The binder covered a surface of a Streptomyces TraR/DksA family transcriptional regulator made of an acidic helix face, the strands beside it, and a loop with exposed phenylalanines. It was an 81-residue helical minibinder that made contact through its second and third helices. All structures and binding effects described here were computed, and none was measured experimentally.

Target sequence: MTAASSRTTTFDQQIPDCLSVVGPGWHPLLMRLHDQLLALASDYRIEQLTPRLGGLRIYVADRFDDDGEFDGTWADTAGRLAEAVELEAEKTCETCGSPGRARFHGDQHRTWIKTLCDECKAAGPQSPPGVDAP

Starting binder sequence: MRKITEEELERLKRELHSIMLELVEAYRRGESKEEILRRYSKKKRKVKRKLVGSSREYYERFRVAEQQFYYVEFFIRRGRR

Predicted starting complex, target first:
């Protein structure tokens, strides 16, 4: 990301403001991460939360002290928590929250990879276009 | 208070790159994807923690190398095996 475009419109958000970008099966694991991050810093921010190819990319914004110096303890702790959730999401049906695995989803012209359980895969409601898009 | 130097920043970037190459080699040898991603992500975070006390400029320069590591992790996580 270029520096010029990163500050144009809004605050970086907290997890509850980002839930609409993923299916409801992943909401509980994200809300657990939210509670953990709130306990560490009430003003934490998410720099990136993006579904990608059946997985989830979570980048918790790094923090700096009043002197502008990098907070390494925050980065280590928040990064560990986010990574655990990323790994859990890859095993969790995005639709219902049951154990799941990566599946090809979509039609012959556009294929998405989503993590789904057998039941949700078989049930067949397609995600709207763009759910897996960058 | 400890201050990171330019030379120390470049050493950390080289250390991060070395860890990334080890991850690629472990993947090529057929080691478990979940295990190697956990192991090498932890090593990456330990290197990043050594940025404590660094300026914003040095942090941003390290972030460039970290993004490259992320792309390798992502490829391995979602790649065929």
């Amino acid at each position: 990301m270029t520096a010029a475009s990163s500050r144009t419109t809004t605050f970086d958000q907290q997890i509850p403001d980002c839930l609409s970008v993923v299916g409801p099966g992943w909401h509980p694991l994200l809300m657990r991460l939210h509670d953990q991050l709130l306990a560490l810093a009430s003003d934490y921010r998410i720099e990136q939360l993006t579904p990608r190819l059946g997985g989830l990319r979570i980048y918790v914004a790094d923090r700096f002290d009043d002197d502008g110096e990098f907070d390494g303890t925050w980065a280590d702790t928040a990064g560990r928590l986010a990574e655990a959730v990323e790994l859990e999401a890859e095993k969790t049906c995005e639709t219902c929250g049951s154990p799941g695995r990566a599946r090809f989803h979509g039609d012959q012209h556009r294929t998405w990879i989503k993590t789904l359980c057998d039941e949700c895969k078989a049930a067949g409601p397609q995600s709207p276009p763009g759910v897996d898009a960058p | 208070m400890r201050k990171i130097t330019e030379e120390e920043l470049e050493r950390l970037k080289r250390e991060l790159h070395s860890i990334m190459l080890e991850l690629v080699e472990a993947y090529r040898r057929g080691e478990s994807k979940e295990e190697i991603l956990r192991r090498y992500s932890k090593k990456k975070r330990k290197v990043k923690r050594k940025l404590v006390g660094s300026s914003r400029e040095y942090y941003e320069r390290f972030r460039v190398a970290e993004q490259q590591f992320y792309y390798v992790e992502f490829f391995i996580r979602r790649g065929r095996r």

The first step was Glu73Arg, in the binder's third helix, where the glutamate had no steady contact with the target. Predicted affinity rose. The arginine formed salt bridges with target Glu83 and Glu86, and binder Arg77 gained a hydrogen bond to the backbone of target Leu56. Replacing an acid with a long cation probably suited this acidic stretch, and the variant became the baseline.

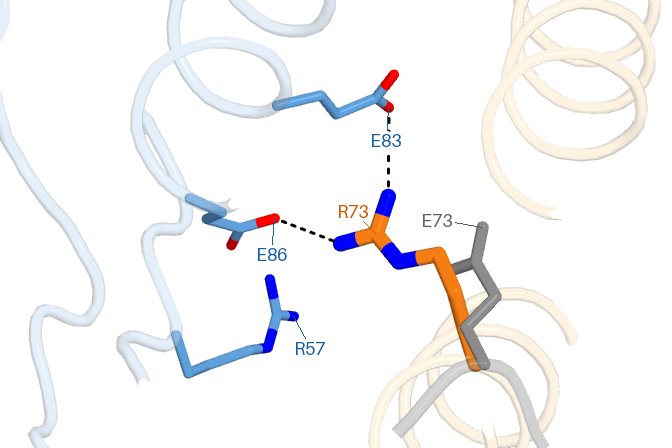
Glu73Arg near target Arg57, Glu83 and Glu86, with the old side chain gray, the new one orange and target residues blue. Each close-up shows one of several predicted models, with close polar atoms joined by dashes; only those that persist from model to model count as bonds in the text.

Tyr59His changed a third-helix tyrosine that hydrogen-bonded to target Asp62 and packed against Asp62, Phe64 and Phe70. The variant was predicted to bind more weakly and was dropped. Histidine kept those contacts, although binder Arg77 lost its bond to target Leu56. The smaller, more polar ring may have covered the phenylalanines less well.

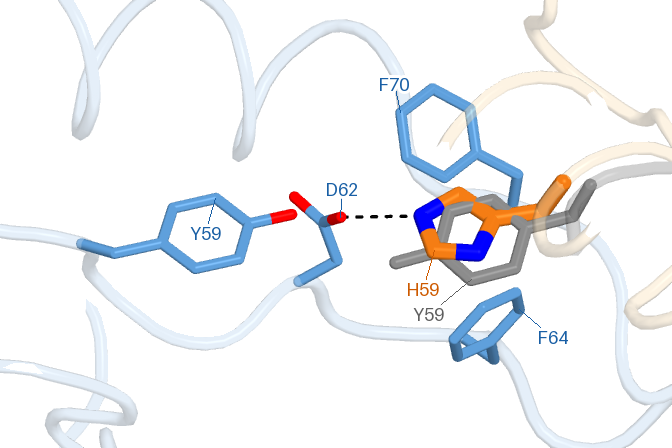
Tyr59His with target Tyr59, Asp62, Phe64 and Phe70.

In the loop between the binder's second and third helices, Ser54Ala altered a serine that only grazed target Gly68 and Phe70. Predicted binding was essentially unchanged, so the serine stayed. Alanine made the same glancing contacts, suggesting that the hydroxyl contributed little.

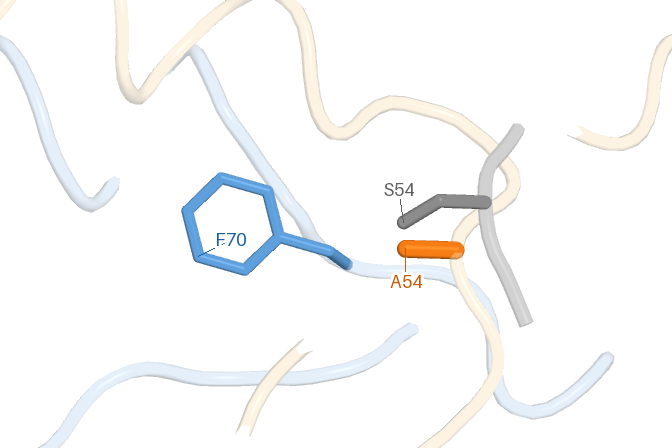
Ser54Ala beside target Phe70.

Arg49Asn replaced a second-helix arginine that lay against target Gly72, hydrogen-bonded to Thr73 and formed a salt bridge with Asp76. Predicted affinity fell sharply, and the arginine was retained. Asparagine merely brushed target Phe70 and Gly72, and the bond from binder Arg77 to target Leu56 disappeared. A short, neutral side chain apparently lacked the reach and charge to engage Asp76.

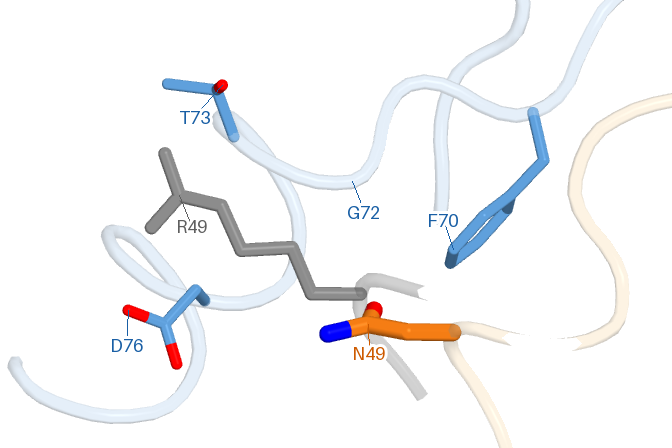
Arg49Asn with target Phe70, Gly72, Thr73 and Asp76.

Near the end of the third helix came Arg78Tyr. This arginine hydrogen-bonded to the backbone of target Leu53, packed against Leu53, Gly54 and Glu90, and paired with the charge of Glu90. The variant was predicted to bind more tightly and became the baseline. Tyrosine rested on target Leu53 and Gly55, giving up the arginine's polar contacts, while binder Arg77 lost its bond to target Leu56. A flat ring on this leucine and glycine patch was probably worth more than the salt bridge, and the Leu56 bond appeared dispensable.

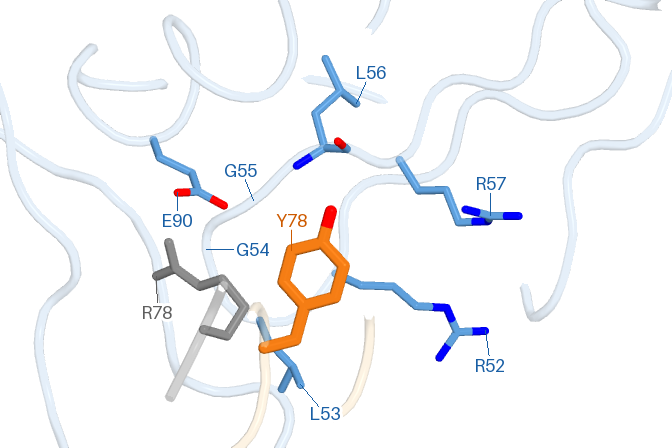
Arg78Tyr with target Arg52, Leu53, Gly54, Gly55, Leu56, Arg57 and Glu90.

Tyr70Glu, also in the third helix, replaced a ring that packed against target Arg57. Predicted binding was weaker, and the mutation was set aside. The glutamate did form a salt bridge with Arg57, while binder Lys3 paired with target Glu69 and binder Arg49 packed against target Thr73. An exposed ion pair, which competes with water, may have been a poor trade for an aromatic face against the arginine.

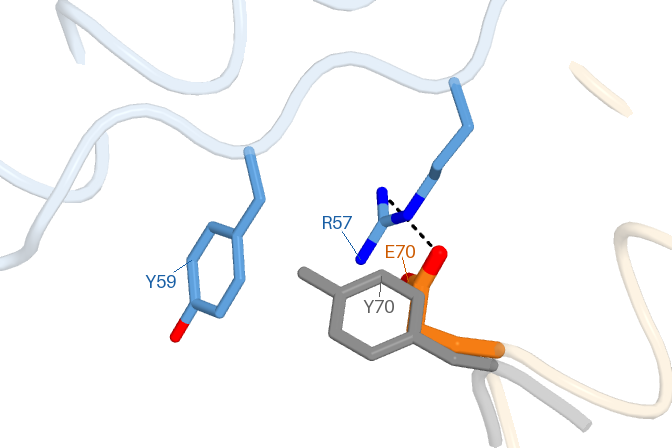
Tyr70Glu with target Arg57 and Tyr59.

One turn earlier, Glu66Ile removed a binder glutamate that sat close to the like charge of target Asp62. The result was expected to be a much weaker binder, so the glutamate remained. No reliable binding arrangement emerged, leaving no new contacts to interpret. Removing an apparent repulsion was not enough, and the glutamate may have had a role that its target contacts did not reveal.

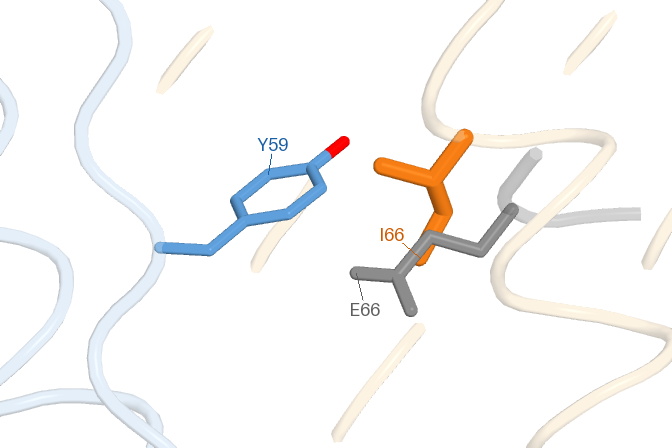
Glu66Ile near target Tyr59.

The next step, Arg38Leu, changed a second-helix arginine that leaned on target Leu87. Predicted affinity fell, and the baseline stood. Leucine still packed on Leu87, but binder Arg45 lost its packing against target Glu83, and binder Arg77 its salt bridge with target Glu86. Losing a positive charge near the acidic helix may have mattered, although the position's own contacts did not explain the result.

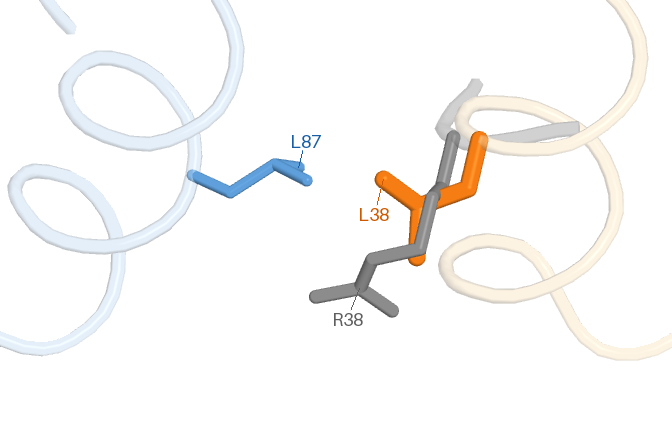
Arg38Leu beside target Leu87.

Arg63Leu altered a third-helix arginine that formed a salt bridge with target Glu47 and both hydrogen-bonded to and packed against target Tyr59. This variant was predicted to bind far more weakly and was discarded. It could not be placed on the target with confidence. Leucine can supply neither the charge nor the hydrogen bond, so the arginine probably helped anchor the binder on the strands.

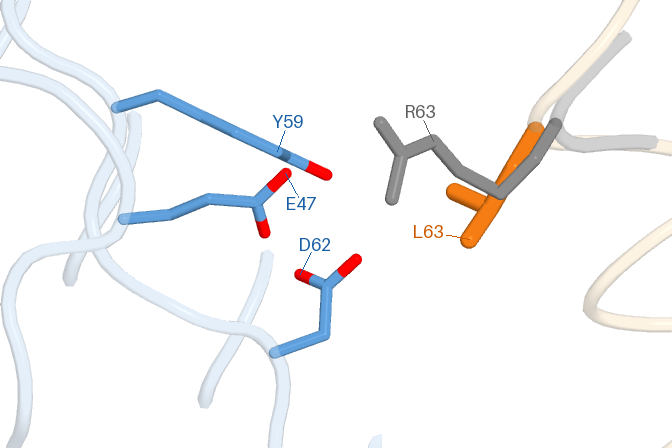
Arg63Leu, with the variant laid onto the earlier design's pose, near target Glu47, Tyr59 and Asp62.

At the binder's C-terminus, Arg81Ile replaced a residue with no lasting target contact. Predicted binding was much weaker, and the arginine was kept. Isoleucine made no steady contact either, so the contacts offered no explanation. A loss of long-range attraction to the acidic surface was one possibility.

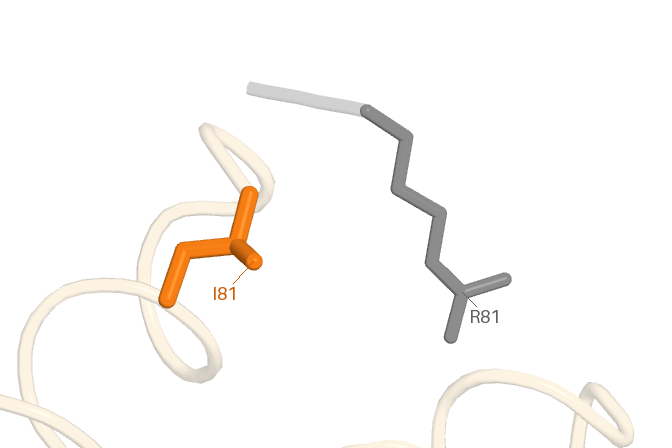
Arg81Ile, with the old binder laid onto the new pose and no target residue close enough to draw.

Val52Ser lay in the loop after the binder's second helix, where the valine barely reached target Phe70. The variant was expected to be a stronger binder and took over as the baseline. Serine hydrogen-bonded to the backbone of target Phe70 and Gly72, although binder Tyr78 lost its packing on target Gly55. A small hydroxyl probably suited this exposed backbone better than a branched hydrocarbon that could not bond to it.

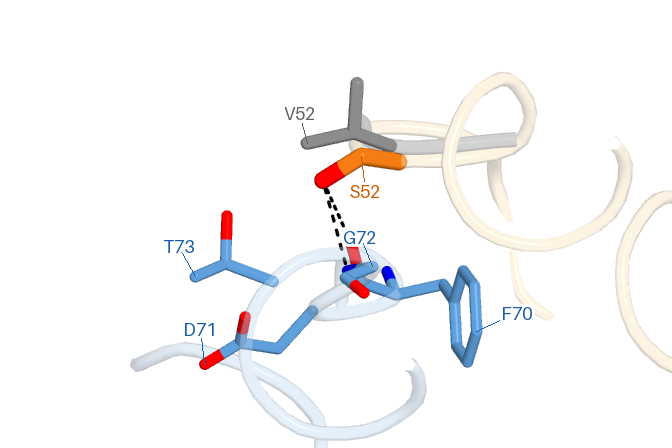
Val52Ser with target Phe70, Asp71, Gly72 and Thr73.

In the binder's first helix, Tyr27Phe took the hydroxyl from a residue that had no steady target contact. Predicted affinity hardly moved, and the mutation was not adopted. Phenylalanine also stayed off the target, consistent with a conservative change outside the interface.

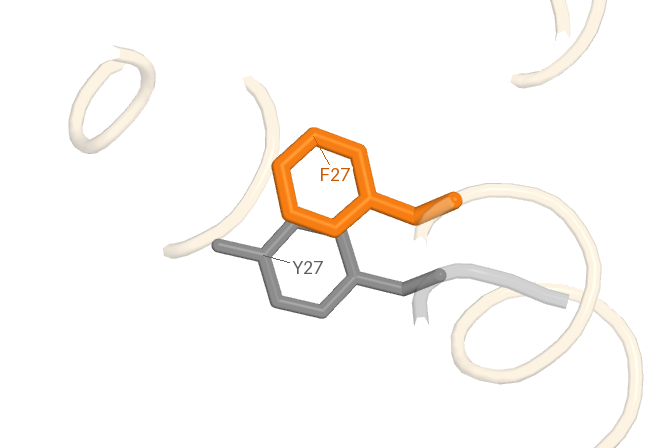
Tyr27Phe, with no target residue close enough to draw.

Phe69Glu put an acid in place of a third-helix ring that likewise made no steady contact with the target. Predicted affinity dropped steeply, so phenylalanine stayed. The glutamate found no partner, and the binder shifted on the target. Binder Tyr70 gained packing on target Arg52, but binder Arg45 lost its packing on target Glu83, binder Lys46 its salt bridge with target Asp76, and binder Ser52 its bond to the backbone of target Phe70. The ring may have supported the binder's own helix packing, and so the interface indirectly.

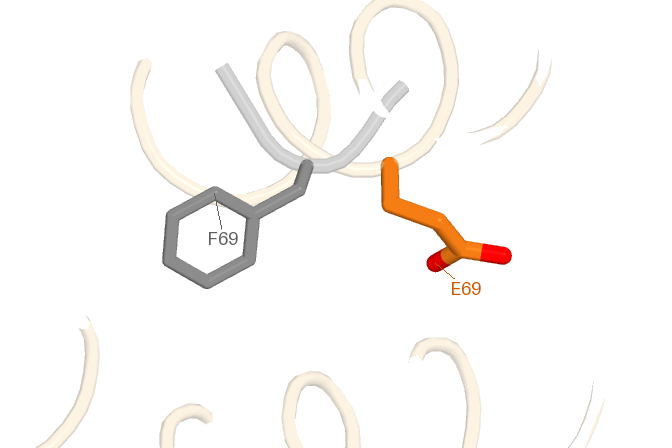
Phe69Glu, with the old binder laid onto the new pose and no target residue close enough to draw.

Gln67Glu added a charge at another third-helix position without a regular partner on the target. The variant was predicted to bind about as well as the baseline, which was kept. The glutamate only skimmed target Arg57, probably too loosely to matter.

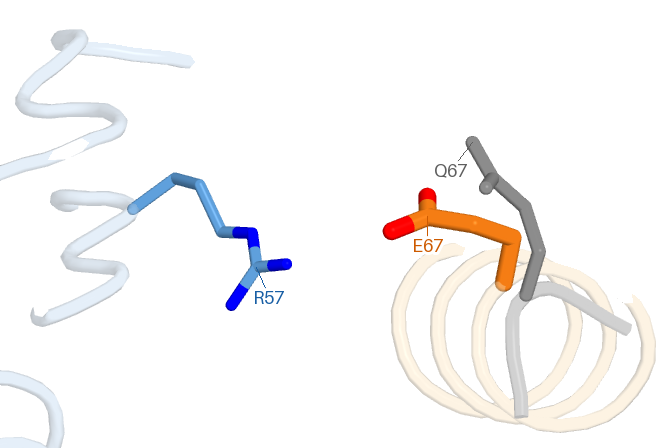
Gln67Glu near target Arg57.

A turn further along, Tyr71Glu replaced a tyrosine with no consistent target contact. Predicted binding stayed about the same, and the tyrosine remained. The glutamate did not engage the target either, and this position appeared more tolerant of an acid than binder position 69.

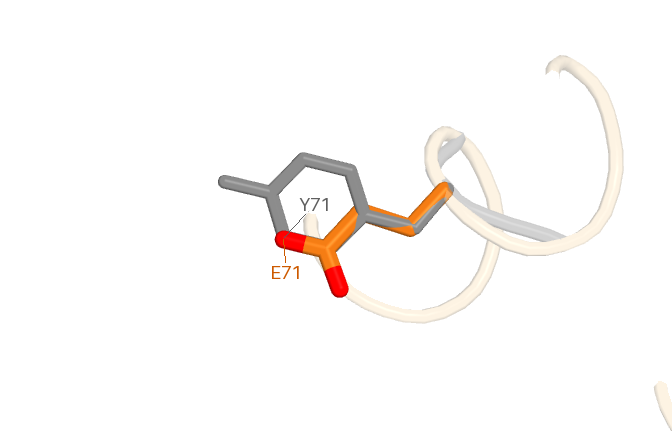
Tyr71Glu, with no target residue close enough to draw.

Glu66Phe returned to the binder glutamate lying near target Asp62. It was predicted to bind more weakly and was not carried forward. Phenylalanine made no steady target contact. Elsewhere, binder Lys44 and Arg73 gained salt bridges with target Glu83 and Glu90, respectively, and binder Tyr78 bonded to the backbone of target Leu53, while binder Lys48 lost its hydrogen bond to target Tyr59. With both hydrophobic replacements faring worse, the glutamate may have helped position neighboring basic side chains in the binder.

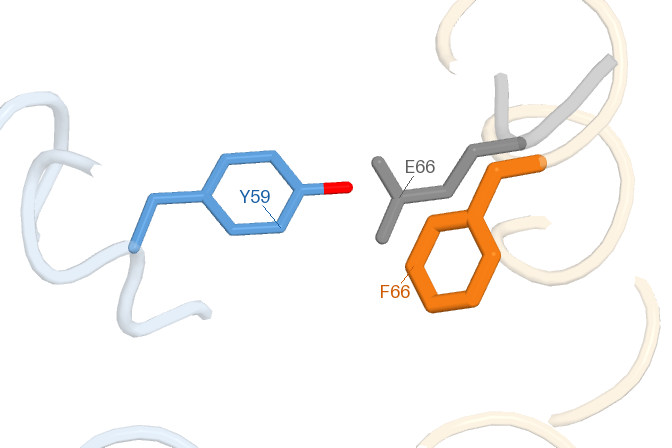
Glu66Phe near target Tyr59.

The best design overall was Val52Ser/Glu73Arg/Arg78Tyr. It was predicted to bind far more tightly than the starting design, with a confidently modelled interface.

Final binder sequence: MRKITEEELERLKRELHSIMLELVEAYRRGESKEEILRRYSKKKRKVKRKLSGSSREYYERFRVAEQQFYYVRFFIRYGRR

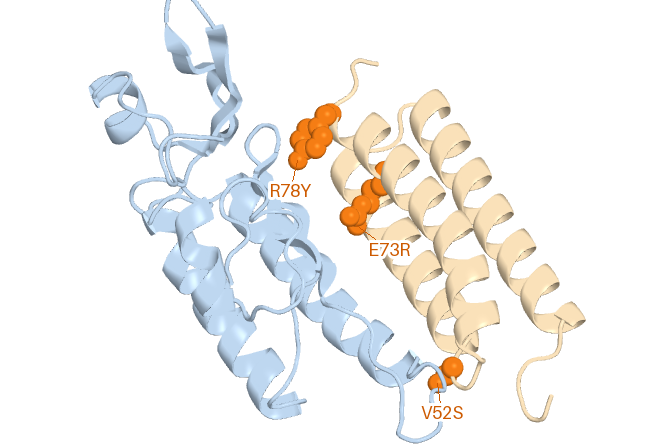
The whole final complex, with the target pale blue, the binder pale orange and side chains that differ from the start as orange spheres.

Against this target, the predictions favored long, basic side chains facing the acids: binder Arg49 at target Asp76, Arg63 at target Glu47 and Tyr59, and Arg73 at target Glu86, despite its proximity to target Arg57. Binder Arg45, Lys46, Lys48 and Arg77 added salt bridges, as did Glu34 with target Lys91, but these positions were never varied. Tyrosine was preferred at binder position 59 against target Phe64 and Phe70, at 70 against target Arg57, and at 78 against target Leu53, where it also bonded to the backbone of target Arg52 in the final model. Binder position 52 favored a small hydroxyl able to reach the backbone of target Phe70 and Gly72.

The predictions argued against trading binder arginines 49 and 63 for shorter, neutral residues, exchanging Tyr70 for an acid, or making position 66 hydrophobic. They also favored keeping binder Arg38, Phe69 and Arg81, whose modest or absent target contacts understated their effect on predicted binding.